The starting design is a nanobody (VHH) that sits against the strands and an adjoining loop of its target, a RelE family toxin from a type II toxin-antitoxin system of Desulfovibrionaceae. All structures and outcomes here are computed, not measured.

Target: MYTIEFTPNARRQLKKAPKDMAVRILAALKQLAEAPYQNTNVKKLVGSDFYRLRVADWRVIYDIYDDKLVITVLEMGHRKEVYR

Starting design: QVQLQESGGGLVQAGGSLRLTCALSERIPDYYNLGWFRQPPGKEREFVASLNRRNGKTHYTDSVKGRFTISRDNAENTLYLQMNSLKTEDTAVYYCAAGLAVSDDEEEYIRYWGQGTQVTVSS

Numbering runs sequentially along each chain, with no antibody scheme, and residues are the binder's unless marked as the target's.

From CDR3, Leu100 rests on target Phe50, Ile61, Leu74 and Glu75, while Ala101 and Tyr109 cover target Leu45. Glu106 and Arg111 form salt bridges to target Lys43 and Glu75, respectively. CDR1 brings Tyr31 and Tyr32 to target Leu74 and Glu75, and CDR2 reaches target Asp49 and Asp63 through Asn52 and Arg54.

## Round 1: Y32H and Y112D

As a result of Y32H and Y112D, predicted affinity decreases sharply. Tyr32 lies against target Glu75 and hydrogen-bonds to it, whereas Tyr112 has no stable contact. The variant cannot be placed reliably on the target. The shorter histidine may miss the carboxylate, though either mutation could be responsible.

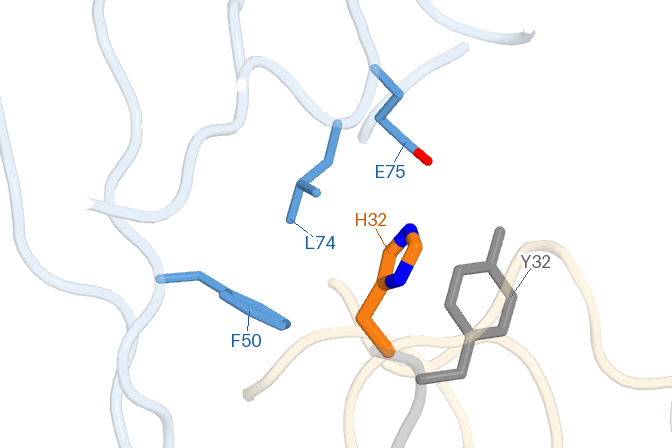
Y32H near target Phe50, Leu74 and Glu75, with the old side chain gray, the new one orange and target residues blue. The close-ups each come from a single predicted structure, whose polar contacts are dashed; only those that persist from model to model count as bonds in the text.

## Round 2: L100Y and V102I

The predicted effect of L100Y and V102I is that binding gets much weaker. Leu100 occupies the target's hydrophobic patch, while Val102 only grazes target Gly47. No convincing complex emerges, perhaps because tyrosine is too bulky for the leucine's place.

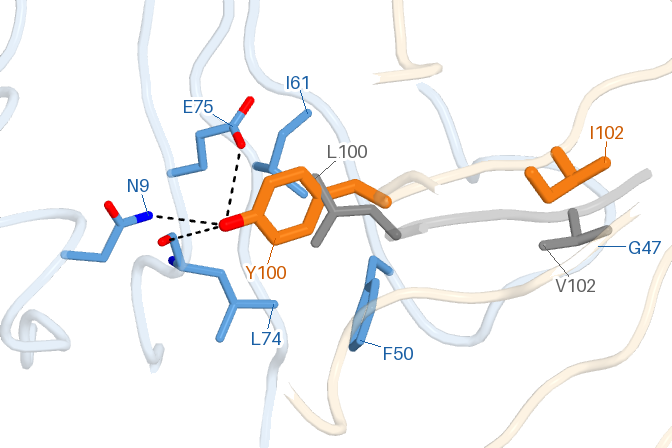
L100Y and V102I with target Gly47, Phe50, Ile61 and Leu74.

## Round 3: Y31W and Y109F

Against the working design, Y31W and Y109F greatly lower predicted affinity. Tyr31 originally touches target Phe50 and Leu74, and Tyr109 target Leu45 and Ile61. The variant's placement is uncertain, so the cost of a larger ring cannot be separated from that of a lost hydroxyl.

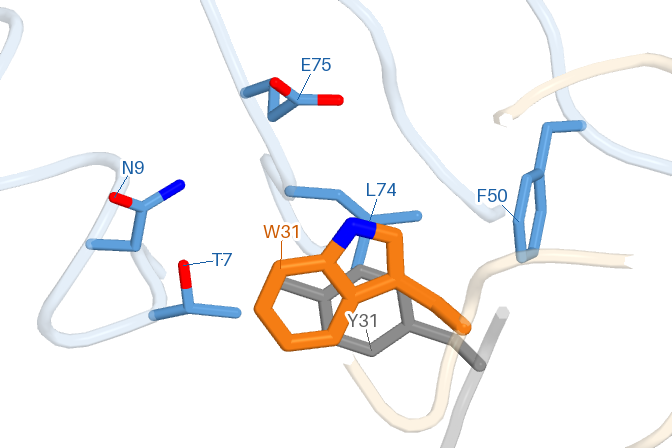
Y31W beside target Phe50, Leu74 and Glu75.

## Round 4: R54K and A101S

For R54K and A101S, the predicted binding outlook is neutral. Lys54 keeps the salt bridge to target Asp63 but loses arginine's contacts with target Phe50 and Tyr65. Ser101 stays on target Leu45 and hydrogen-bonds to the backbone of target Gly47, which Asn33 releases. Gains and losses may cancel, and neither mutation is kept.

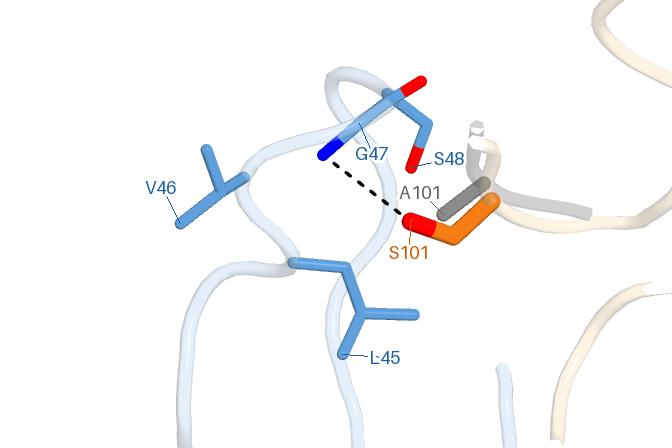
A101S beside target Leu45 and Gly47.

## Round 5: Y31F and Y112W

Binding after Y31F and Y112W is predicted to be far weaker. Phenylalanine could in principle preserve Tyr31's packing against target Phe50 and Leu74, yet no dependable pose results. The hydroxyl may matter, or Tyr112 may support the binder's own structure.

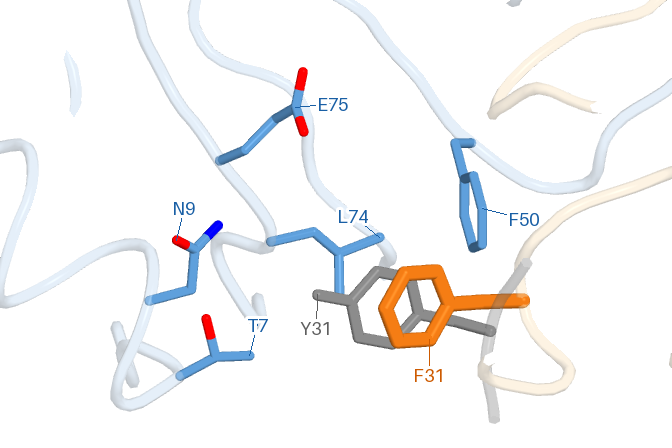
Y31F near target Asn9, Phe50 and Leu74.

## Round 6: V102T and S103M

V102T with S103M is likely a wash. Met103 lies on target Val46 as serine does, and Thr102 gives up only a marginal contact with target Gly47. Polar links to target Lys43, Gly47 and Asp49 disappear elsewhere without evident cost. The working design stays unchanged.

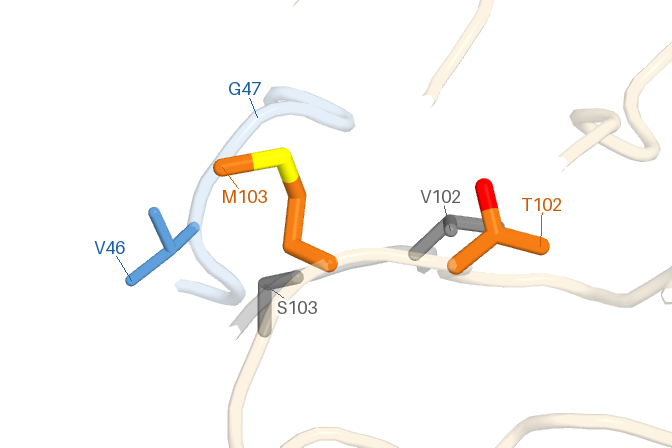
S103M and V102T beside target Val46 and Gly47.

## Round 7: V102Q and Y112I

As a result of V102Q and Y112I, computed affinity falls steeply. Val102 merely brushes target Gly47 and Tyr112 has no lasting target partner, so the contacts do not explain why the variant lacks a clear pose.

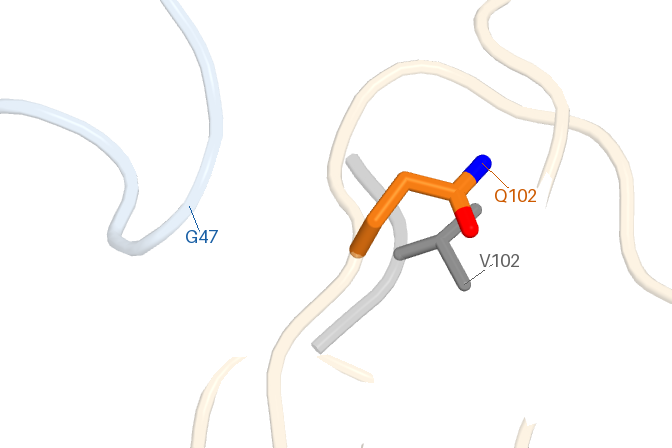
V102Q beside target Gly47.

## Round 8: Y109K and Y112N

The effect of Y109K and Y112N is predicted to be much weaker binding. The variant has no reliable pose. A charged lysine plausibly covers target Leu45 and Ile61 less well than Tyr109's ring, although replacing Tyr112 again clouds the cause.

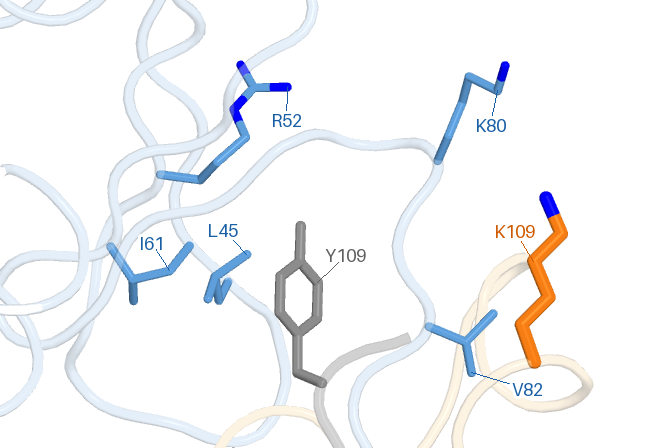
Y109K, laid onto the earlier design's pose, near target Leu45, Arg52 and Ile61.

## Round 9: N52Y and N55D

Against the working design, N52Y and N55D raise predicted affinity. Asn52's hydrogen bond to target Asp49 gives way to a tyrosine lying along target Gly47, Ser48 and Asp49 and bonding to that serine's backbone. Asn33 switches its hydrogen bond from target Gly47 to Ser48.

Position 55, previously just skimming target Asp49, now puts a like charge beside it. Tyr52's broader contact may outweigh that repulsion, but neither mutation is tested alone. Both enter the working design.

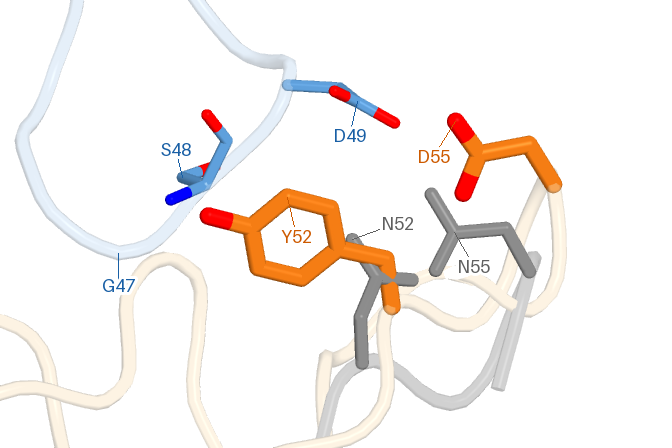
N52Y and N55D with target Gly47, Ser48 and Asp49.

## Round 10: E106L and E107W

For E106L and E107W, the predicted binding outlook is strongly negative. Leu106 still touches target Val46 but loses glutamate's hydrogen bond to that backbone and its salt bridge to target Lys43. Other hydrogen bonds to target Val46 and Ser48 also vanish. Position 107 has no stable contact either way, making the loss of Glu106 the likelier cause.

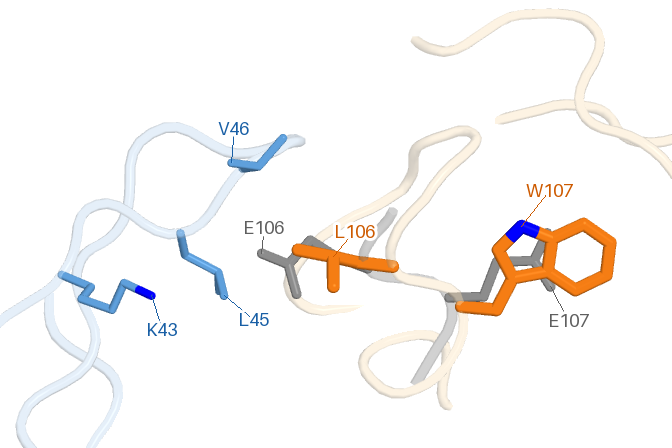
E106L and E107W with target Lys43, Leu45 and Val46.

## Round 11: Y31S and A101V

Binding after Y31S and A101V is expected to be far weaker. In the working design, Tyr31 now hydrogen-bonds to target Asn9, Glu75 and the Leu74 backbone. Serine probably cannot reach them, and valine may crowd Ala101's place on target Leu45. The variant's position is unresolved.

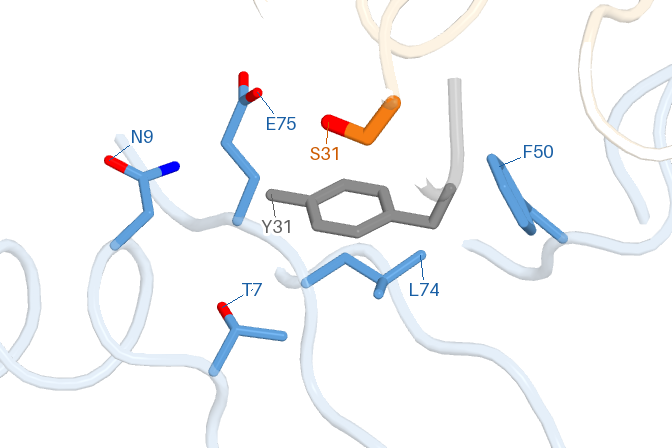
Y31S near target Asn9, Leu74 and Glu75.

## Round 12: A101L and E107K

A101L with E107K is likely a major setback. No trustworthy complex emerges. Leucine may be too large where Ala101 meets target Leu45, consistent with the earlier tolerance of serine. Glu107 has no regular target partner, but reversing its charge could act indirectly.

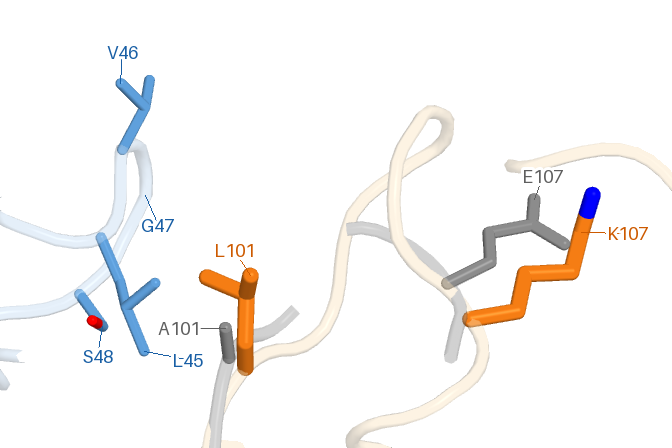
A101L and E107K with target Leu45 through Ser48.

## Round 13: R54Y and A101S

As a result of R54Y and A101S, predicted affinity drops sharply. Arg54 pairs with target Asp63 and leans on target Tyr65, whereas the variant cannot be placed with confidence. Since A101S is tolerated alongside Lys54 in round 4, the lost positive charge is the main suspect, though the background differs.

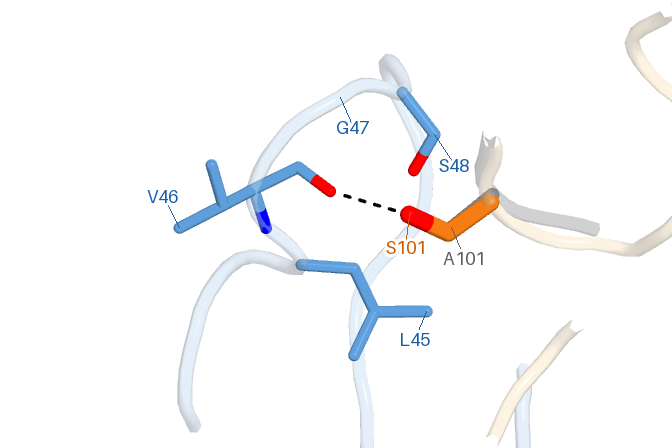
A101S beside target Leu45 through Ser48.

## Round 14: Y32W and S103N

The expected effect of Y32W and S103N is that binding weakens greatly. Tyr32 hydrogen-bonds to target Glu75, and Ser103 to the backbone of target Val46. The variant has no settled pose. Position 103 accepts methionine in round 6, which points tentatively to tryptophan being a poor partner for the carboxylate.

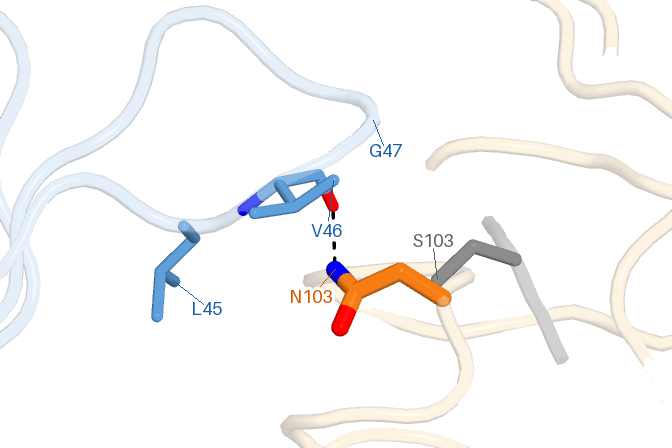
S103N beside target Leu45, Val46 and Gly47.

## Round 15: E107T and R111K

Against the working design, E107T and R111K raise predicted affinity. Arg111's salt bridge to target Glu75 and packing against target Arg84 disappear, as does Glu106's hydrogen bond to the backbone of target Val46. Neither new residue holds a stable contact, so the contacts leave the gain unexplained. Both mutations are carried forward.

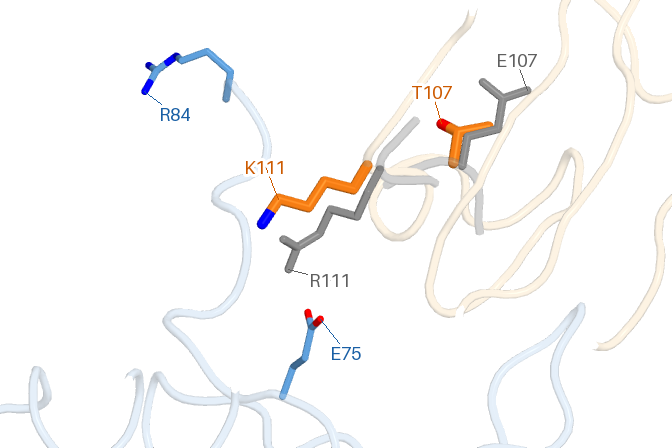
R111K and E107T with target Glu75 and Arg84.

## Round 16: L100S and E108D

For L100S and E108D, the computed binding outlook is very negative. The variant finds no convincing placement. Glu108 has no consistent contact, so the probable cause is that small, polar serine leaves target Phe50, Ile61 and Leu74 without leucine's cover.

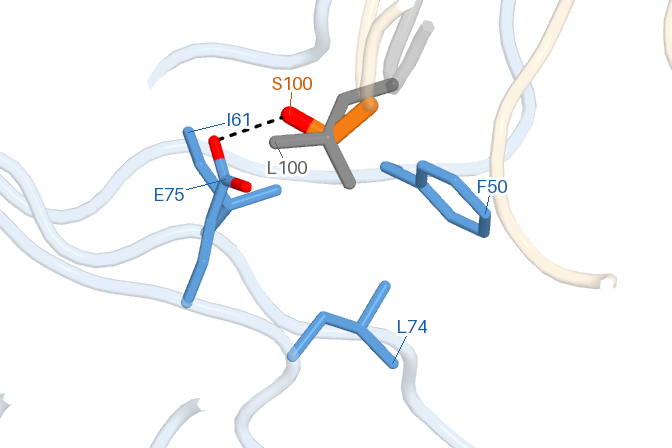
L100S with target Phe50, Ile61, Leu74 and Glu75.

## Round 17: Y31N and L100I

Binding after Y31N and L100I is modelled as far weaker, with an uncertain pose. Asparagine may fall short of Tyr31's partners, target Asn9, Leu74 and Glu75. Isoleucine branches closer to the backbone than leucine and may fit the hydrophobic patch poorly.

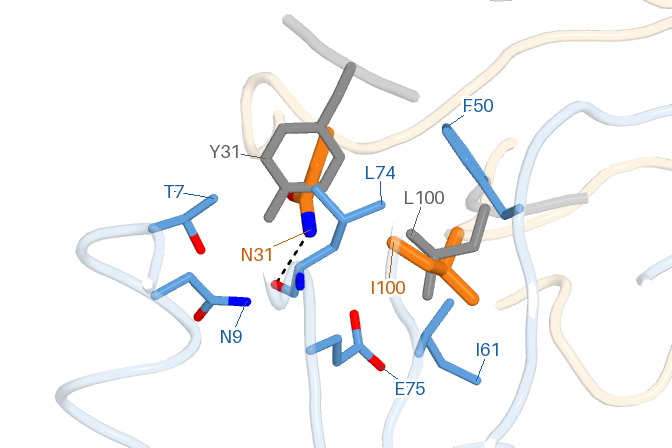
Y31N and L100I with target Asn9, Phe50, Ile61, Leu74 and Glu75.

## Round 18: Y32F and Y109M

Y32F with Y109M is likely a large setback. Lacking the hydroxyl, Phe32 loses the hydrogen bond to target Glu75 and scarcely reaches it. Met109 retains target Leu45 but loses target Ile61, and Tyr31's hydrogen bonds to target Asn9 and Glu75 also go. Both mutations may contribute.

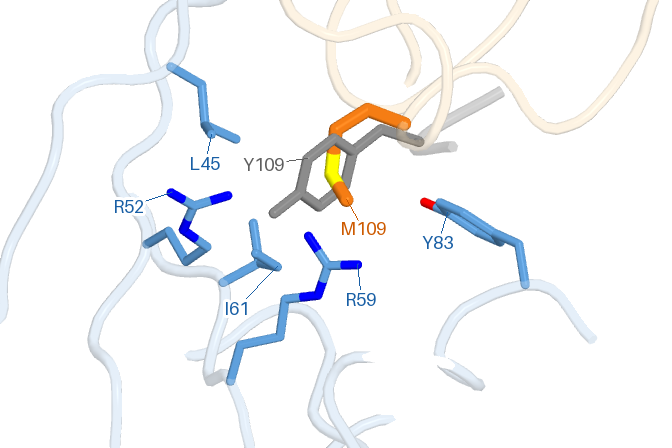
Y109M near target Leu45, Arg52 and Ile61.

## The best design and what the target favors

The best design carries N52Y, N55D, E107T and R111K. It is predicted to bind far better than the starting design, with moderate confidence in its interface.

Final design: QVQLQESGGGLVQAGGSLRLTCALSERIPDYYNLGWFRQPPGKEREFVASLYRRDGKTHYTDSVKGRFTISRDNAENTLYLQMNSLKTEDTAVYYCAAGLAVSDDETEYIKYWGQGTQVTVSS

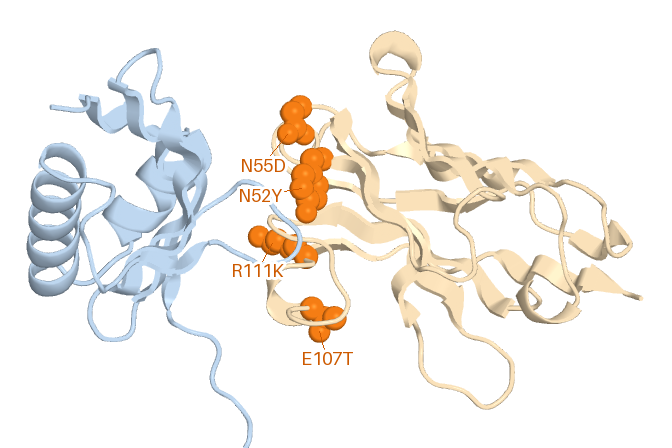
The whole final complex, with the target pale blue, the binder pale orange and side chains that differ from the start as orange spheres.

The predictions favor leucine at binder position 100 over target Phe50, Ile61 and Leu74, with Tyr109 and a small residue at 101 covering target Leu45. They favor tyrosines at 31 and 32, which combine packing with hydrogen bonds around target Glu75. They also favor a positive residue at 54 facing target Asp63 and glutamate at 106 facing target Lys43.

The predicted gains come in pairs: Tyr52 along the target's Gly47 to Asp49 loop together with Asp55, and Thr107 together with Lys111. Positions 102 and 103 allow some variation.

Changes to avoid, on these predictions, are replacing Leu100 or the tyrosines at 31, 32 and 109, adding bulk at 101, and removing the charge at 54 or 106. Tyr112 is also worth keeping despite its lack of stable contact, since every variant replacing it fares far worse. Because all mutations come in pairs, each single-position preference remains an inference.